The target was the KEOPS complex Pcc1-like subunit from Euryarchaeota.

Target sequence: MIRIDGTIRTAHAHSVCVAEAIRADNLSLMRTTAEEGHVMTEINGTKMRSVIASVDDYLMNLAIAEEVCCYASH

Starting nanobody, numbered sequentially along the chain: EVQLVESGGGLVQPGGSLTLSCAASGSISSLQDMAWYRQAPGKKRELVAGIIGSWVTMYADSVKGRFTISRDNAKNSVYLQMNSLRAEDTAVYYCAVEGRRSPDDDHWGQGTLVTVSS

Predicted starting complex, target first:
Amino acid sequence: MIRIDGTIRTAHAHSVCVAEAIRADNLSLMRTTAEEGHVMTEINGTKMRSVIASVDDYLMNLAIAEEVCCYASH
Amino acid sequence: EVQLVESGGGLVQPGGSLTLSCAASGSISSLQDMAWYRQAPGKKRELVAGIIGSWVTMYADSVKGRFTISRDNAKNSVYLQMNSLRAEDTAVYYCAVEGRRSPDDDHWGQGTLVTVSS
Repeated sequence: MIRIDGTIRTAHAHSVCVAEAIRADNLSLMRTTAEEGHVMTEINGTKMRSVIASVDDYLMNLAIAEEVCCYASH
Repeated sequence: EVQLVESGGGLVQPGGSLTLSCAASGSISSLQDMAWYRQAPGKKRELVAGIIGSWVTMYADSVKGRFTISRDNAKNSVYLQMNSLRAEDTAVYYCAVEGRRSPDDDHWGQGTLVTVSS
């Protein structure tokens, strides 16, 4: 069985809030951490198409988390 | 409508390097997901590296740290830089575009042979 791994790093003013919101989604194939000004997510899988679907879902959740965290901070 | 042509394969000694290229014809979006696979004699075709849109590069454990996938959207091309080559890397290497819904929608190149031998 062949495993593939990748990392996504994105800029976020509210990185701790965003990372906590993402971790609450319980995405077992991903490990998300906050850095200063950035969110870092490690992704793994065995099939490219499955990882693509997971990345699409992650990016959608990330956008939602960013909006929520931005709203809550004002 | 999409055609993929691989190049850059050849014979190389262990520890050597090669760069594979995949030139696409037709419309290839910068958001389209692409991958390199390889098939060694008597083995199943296996995923080597992938690039998801402009955000994520993925690597099989066996090549991580030695291979790098990249893309040049201006040239409609994807590259696989292979360093520190080993005999076990000997295979036909295929470039593929990953279909969104089904493996039946995938597009494949003809392959380019890489032989790593003394």

All structures and effects on binding described here were computational predictions, and none was measured.

The first step changed aspartate 106 to tryptophan in the binder's CDR3, where the aspartate had formed a salt bridge with target Arg49. The variant was predicted to perform worse than the starting design and was set aside. It could not be placed reliably on the target, perhaps because a bulky, neutral ring could not replace the charge pairing.

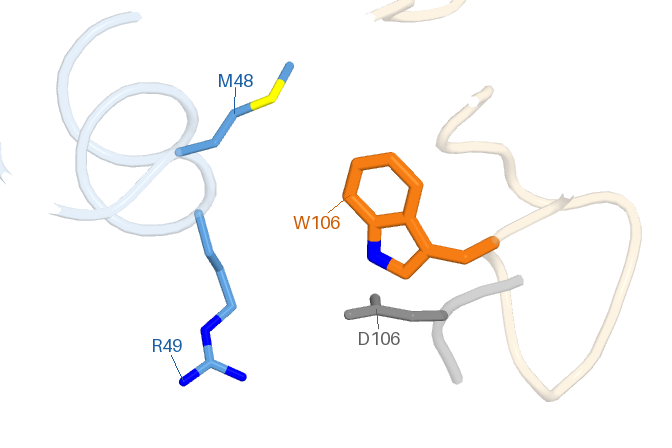
Aspartate 106 to tryptophan beside target Met48 and Arg49, with the old side chain in gray, the new one in orange and target residues in blue. Each close-up shows one of several predicted models, with close polar atoms joined by dashes; the discussion ignores those that don't recur across predictions.

The second step changed methionine 58 to valine in CDR2. The methionine had rested against target strand residues Ile4, Asp5 and Gly6 and helix residue Val51. Predicted affinity was raised, and the mutation was carried forward. Val58 still met Asp5 and Gly6 but exchanged Ile4 and Val51 for target Met48. A short, β-branched residue may have suited this stretch, where neighbouring binder Tyr59 paired its backbone with that of target Asp5.

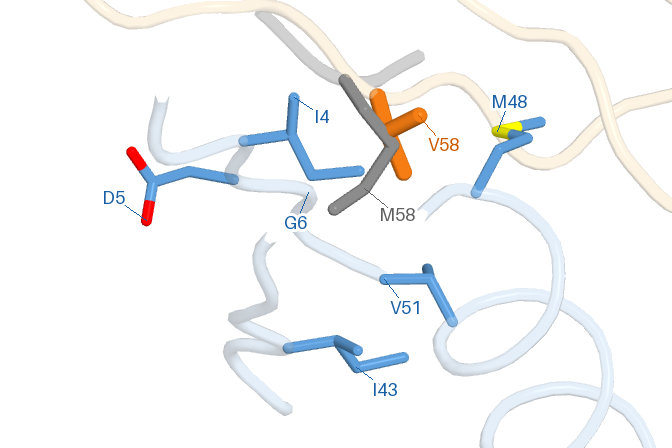
Methionine 58 to valine among target Ile4, Asp5, Gly6, Met48 and Val51.

The binder was next altered from valine 56 to leucine, at a CDR2 position touching target Ile8 and Val55. Its modelled grip was loosened, so valine stayed. Leucine reached the same two residues, but nearby packing shifted: binder Ile52 lost target Val55, binder Arg100 lost target Ile52, and binder Val58 moved from target Met48 to Ile4. Leucine's different branching may have disturbed the surrounding fit.

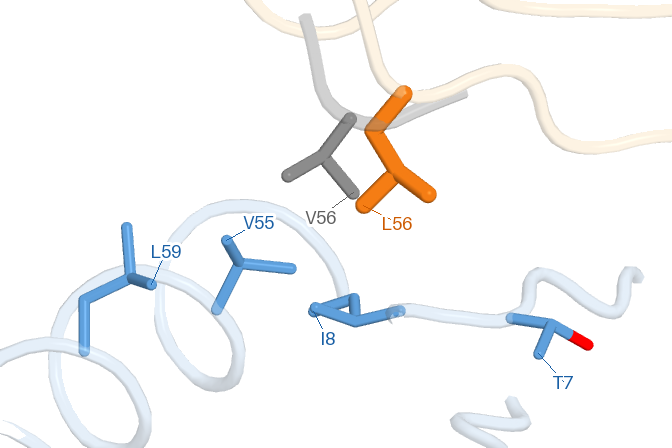
Valine 56 to leucine near target Thr7, Ile8, Val55 and Leu59.

The fourth step combined aspartate 33 to serine in CDR1 with isoleucine 52 to alanine in CDR2. Asp33 had touched target Ile52, while the binder's own Ile52 had lain against target Met48, Val51, Ile52 and Val55. The variant performed far worse in prediction than the best design so far and was dropped. No dependable binding arrangement emerged. Alanine probably left the hydrophobic helix face poorly covered, although the two mutations were not tested separately.

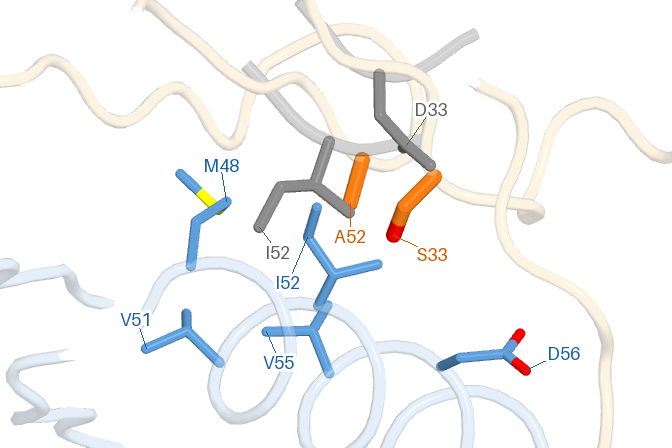
Isoleucine 52 to alanine and aspartate 33 to serine, with target Met48, Val51, Ile52 and Val55.

Isoleucine 52 to leucine, at that same helix contact, was then paired with glutamate 98 to arginine in CDR3, where the glutamate had leaned on target Met48 and Ile52. Expected affinity was sharply lowered, and neither mutation was kept. The binder's position became uncertain. Arginine may have been repelled by target Arg49, leucine may have fitted the helix badly, or both.

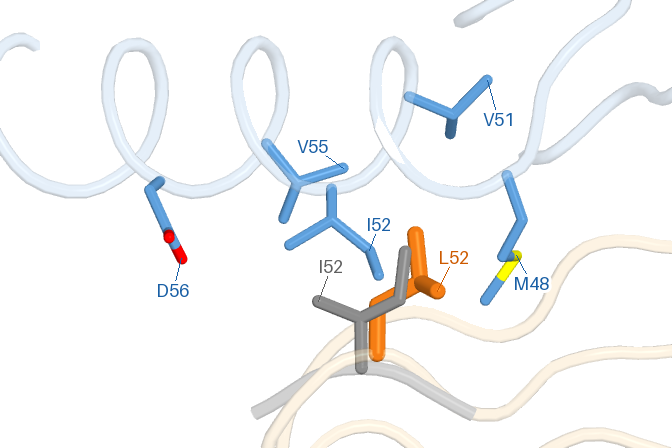
Isoleucine 52 to leucine, overlaid on the earlier design's pose, with target Met48, Val51, Ile52 and Val55.

The sixth step joined isoleucine 52 to leucine with tyrosine 59 to arginine, at the CDR2 residue whose backbone was hydrogen-bonded to target Asp5. The computed grip was greatly loosened, and the pair was discarded. The complex was again poorly defined. Since both leucine variants fared badly, the shape of binder Ile52 may have mattered, but each carried a second mutation that could have been responsible.

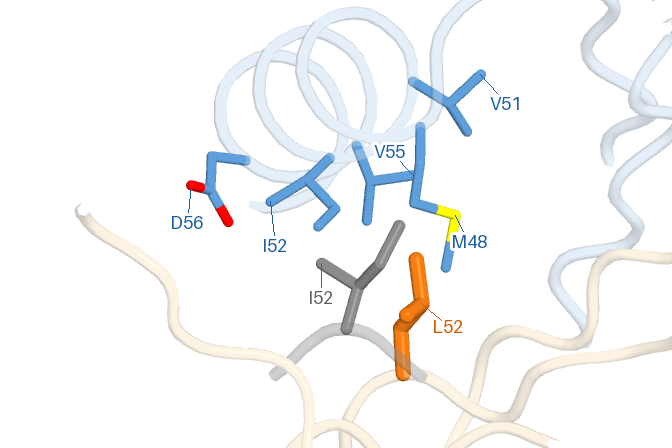
Isoleucine 52 to leucine facing target Met48, Val51, Ile52, Val55 and Asp56.

Aspartate 33 to phenylalanine followed, changing only the CDR1 residue that touched target Ile52. This variant was predicted to perform far worse than the best design so far and was not retained. It found no convincing position on the target. Although its neighbour across the interface was hydrophobic, the site may have lacked room for an aromatic ring.

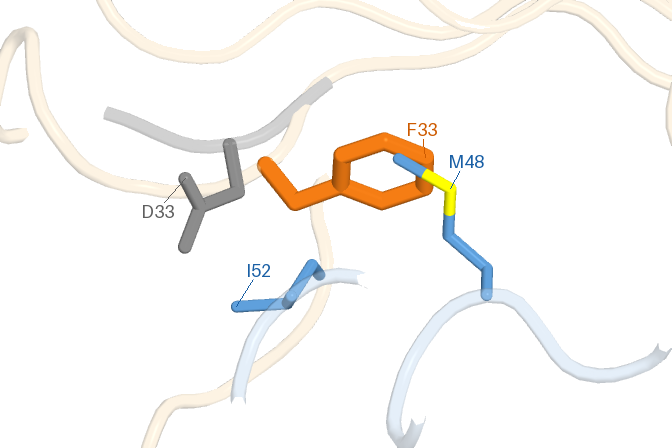
Aspartate 33 to phenylalanine, superimposed on the earlier design's pose, near target Met48 and Ile52.

The eighth step changed arginine 100 to valine in CDR3. In the best design so far, this arginine lay along target Ile52 and formed a salt bridge with target Asp56. Predicted affinity was greatly lowered, so arginine remained. Valine only grazed target Arg49, Ile52, Ala53 and Asp56, while binder Val58 gained a contact with target Ile4. Leaving Asp56 without a positive partner was a likely cost.

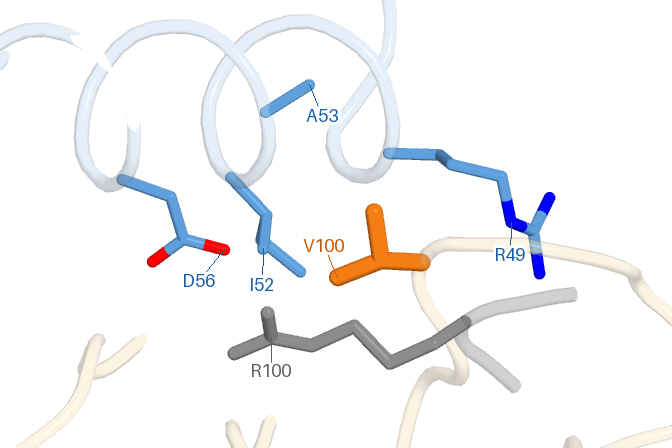
Arginine 100 to valine beside target Arg49, Ile52, Ala53 and Asp56.

The binder was then altered from arginine 100 to serine, replacing the same partner of target Ile52 and Asp56. Its modelled grip was much loosened, and serine was rejected. No trustworthy complex was obtained. A small polar residue had served no better than a small hydrophobic one, suggesting that this design relied on arginine's reach and charge.

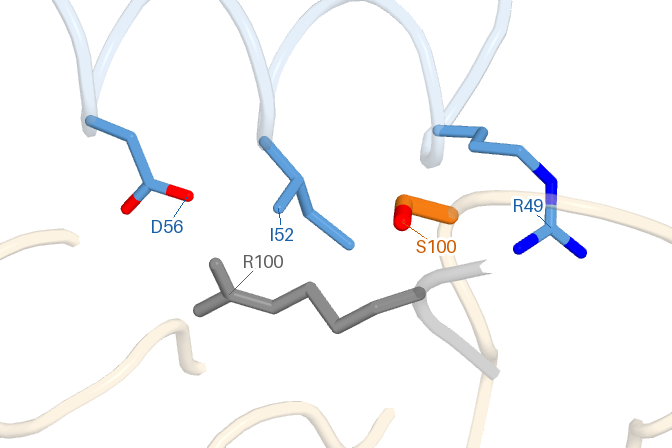
Arginine 100 to serine, laid onto the earlier design's pose, with target Arg49, Ile52 and Asp56.

The tenth step changed aspartate 33 to methionine, again opposite target Ile52. The variant performed far worse in prediction than the best design so far, and aspartate was kept. Its contacts could not be assigned with confidence. A flexible chain had now fared as poorly as a rigid ring, so aspartate's small size, its charge or both probably mattered.

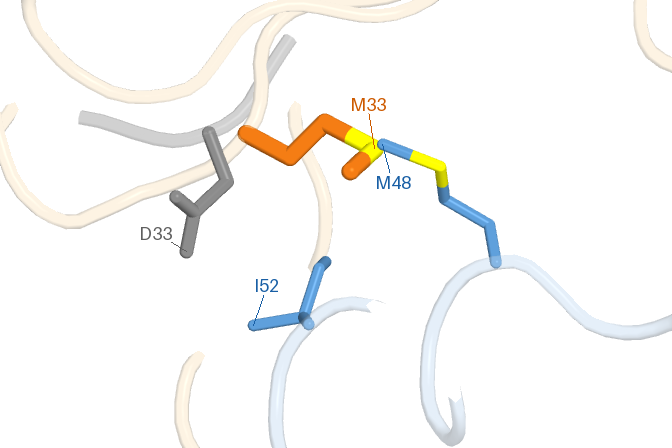
Aspartate 33 to methionine, overlaid on the earlier design's pose, beside target Met48 and Ile52.

Next came glycine 53 to arginine, at a CDR2 position with no consistent contact with the target. Computed affinity was raised, and this variant became the best design so far. Arg53 formed a salt bridge with target Asp56 and rested against target Leu59. Arginine plausibly suited this part of the helix because it offered a charged tip to the acid and a long aliphatic stem to the leucine.

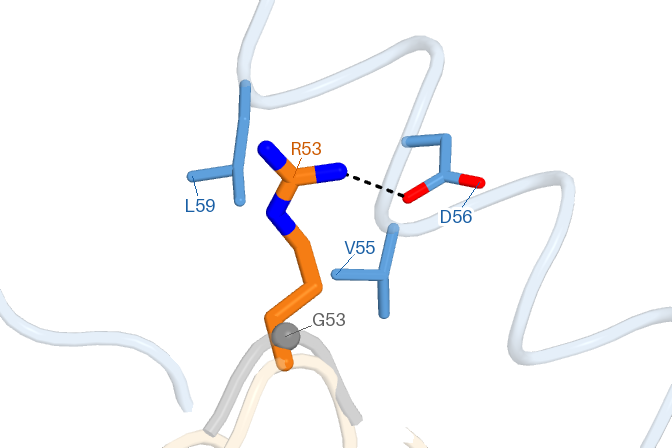
Glycine 53 to arginine with target Val55, Asp56 and Leu59.

The twelfth step altered threonine 57 to methionine in CDR2, where threonine had only brushed target Asp5, Gly6 and Thr7. The predicted grip stayed about as it was, and the mutation was not adopted. Methionine made equally faint contact, suggesting that this side chain contributed little to the interface.

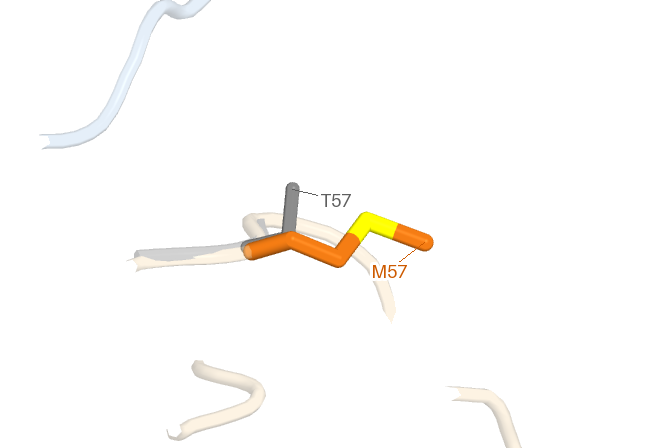
Threonine 57 to methionine, with no target residue close enough to be drawn.

Valine 56 to isoleucine was then combined with glutamate 98 to isoleucine. The valine had touched target Ile8 and Val55, and the glutamate target Met48 and Ile52. The variant was predicted to perform better than the best design so far, and both mutations were carried forward. Ile56 kept only Ile8, and binder Trp55 lost target Leu59, but Ile98 lay against target Arg49 as well as Met48 and Ile52. A nonpolar residue at 98 may have better matched that surface, and isoleucine at 56 preserved the β-branching that leucine had lacked. Neither mutation could be credited alone.

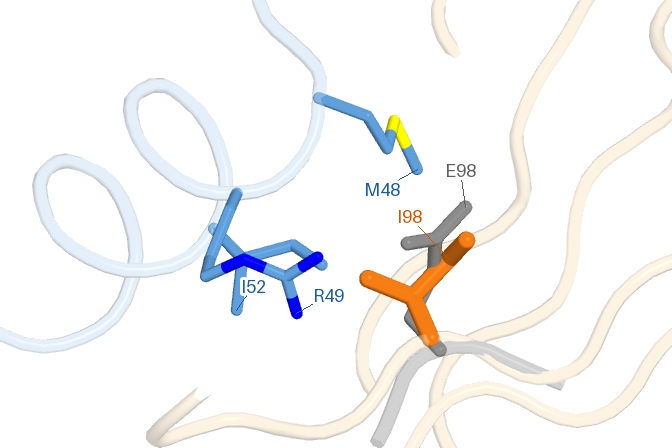
Glutamate 98 to isoleucine against target Met48, Arg49 and Ile52.

The fourteenth step changed serine 102 to glycine, at a CDR3 position in marginal contact with target Arg49. Expected affinity was neither clearly raised nor lowered, so serine stayed. Gly102 made a backbone hydrogen bond to Arg49, while binder Pro103 lost its contact with that residue. The gain and loss may have cancelled.

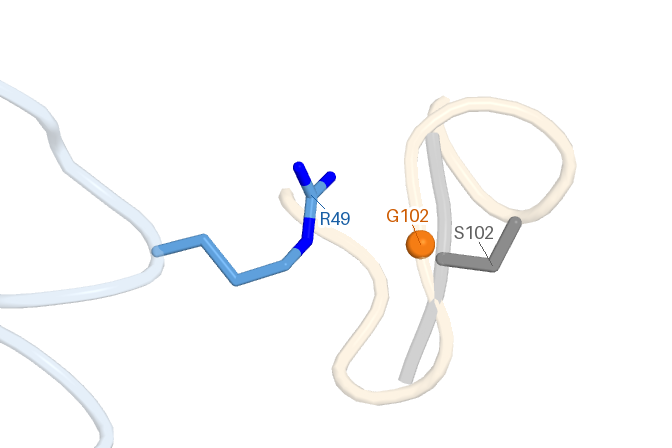
Serine 102 to glycine beside target Arg49.

The binder was next altered from arginine 100 to threonine, where arginine still touched target Ile52 and paired with target Asp56. Its modelled grip was essentially unchanged, and arginine was retained. Threonine merely skimmed target Arg49, binder Pro103 lost its packing on that residue, and binder Asp61 gained packing on target Arg3. In contrast to the earlier valine and serine variants, this one had Arg53 to pair with Asp56, which may have made Arg100 dispensable. However, positions 56 and 98 had also changed, and threonine itself might have been better tolerated.

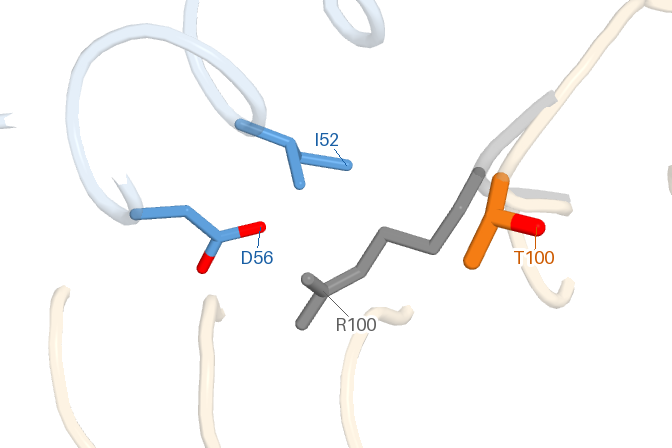
Arginine 100 to threonine near target Ile52 and Asp56.

The sixteenth step paired methionine 34 to phenylalanine in CDR1 with valine 58 to arginine. Met34 had scarcely reached target Met48, whereas Val58 had sat against target Asp5, Gly6 and Met48. The variant performed far worse in prediction than the best design so far and was discarded. It had no well-defined placement. A long, charged residue probably fitted poorly between the target's strand and helix, though phenylalanine could also have disturbed the nanobody's core.

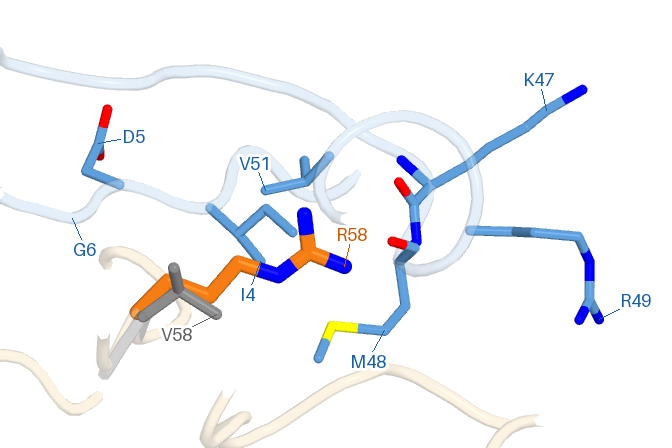
Valine 58 to arginine, superimposed on the earlier design's pose, among target Ile4, Asp5, Gly6, Met48 and Val51.

Arginine 101 to glutamate reversed the charge of a CDR3 residue that had only glanced target Arg49. Predicted affinity was neither appreciably raised nor lowered, and the mutation was left out. Glutamate remained just as peripheral, presumably too loosely associated with Arg49 to benefit from the opposite charge.

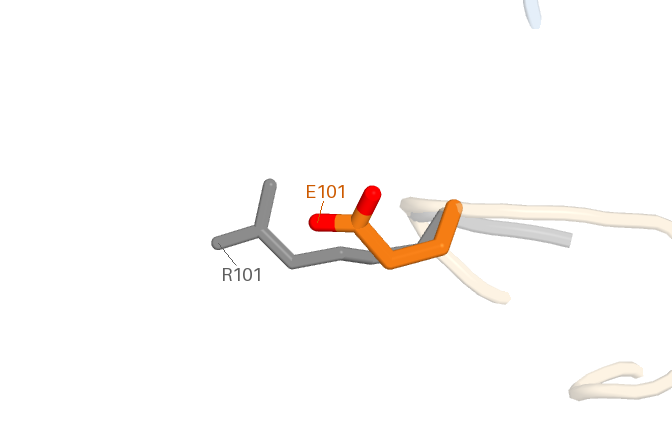
Arginine 101 to glutamate, with no target residue near enough to be shown.

The best design overall carried four mutations: glycine 53 to arginine, valine 56 to isoleucine, methionine 58 to valine and glutamate 98 to isoleucine. It was predicted to bind far better than the starting nanobody, and its interface was modelled with confidence.

Final sequence: EVQLVESGGGLVQPGGSLTLSCAASGSISSLQDMAWYRQAPGKKRELVAGIIRSWITVYADSVKGRFTISRDNAKNSVYLQMNSLRAEDTAVYYCAVIGRRSPDDDHWGQGTLVTVSS

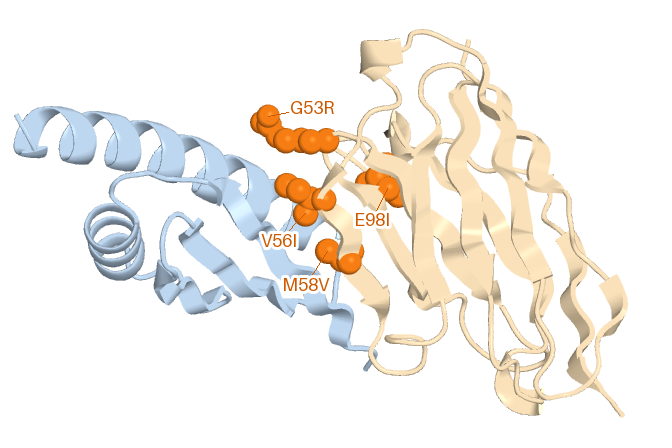
The whole final complex, with the target in pale blue, the binder in pale orange and the side chains that differ from the start as orange spheres.

Taken together, the predictions favored a binder that covered the target's hydrophobic helix face and adjoining strand with branched aliphatic side chains. Binder Ile52 and Ile98 between them covered target Met48, Ile52 and Val55, while binder Ile56 met target Ile8 and a compact Val58 fitted against target Asp5, Gly6 and Met48. Along the strand, binder Tyr59 and Asp61 made backbone hydrogen bonds to target Asp5 and Arg3. Framework residues Glu46, Leu47 and Lys64, which were never varied, added contacts with target Ile2, Ile4 and Asp5, respectively.

Around this centre, the predictions favored complementary charges: aspartate at binder position 106 for target Arg49, and arginine within reach of target Asp56, supplied by positions 53 and 100. Binder positions 57, 101 and 102 each tolerated the one substitution tried, without benefit. The changes to avoid were large hydrophobic residues at 33 or 106, leucine at 56, and removal of the only positive partner of target Asp56. Replacing binder Ile52 and placing arginine at 58, 59 or 98 were also disfavored, though only on the evidence of paired mutations.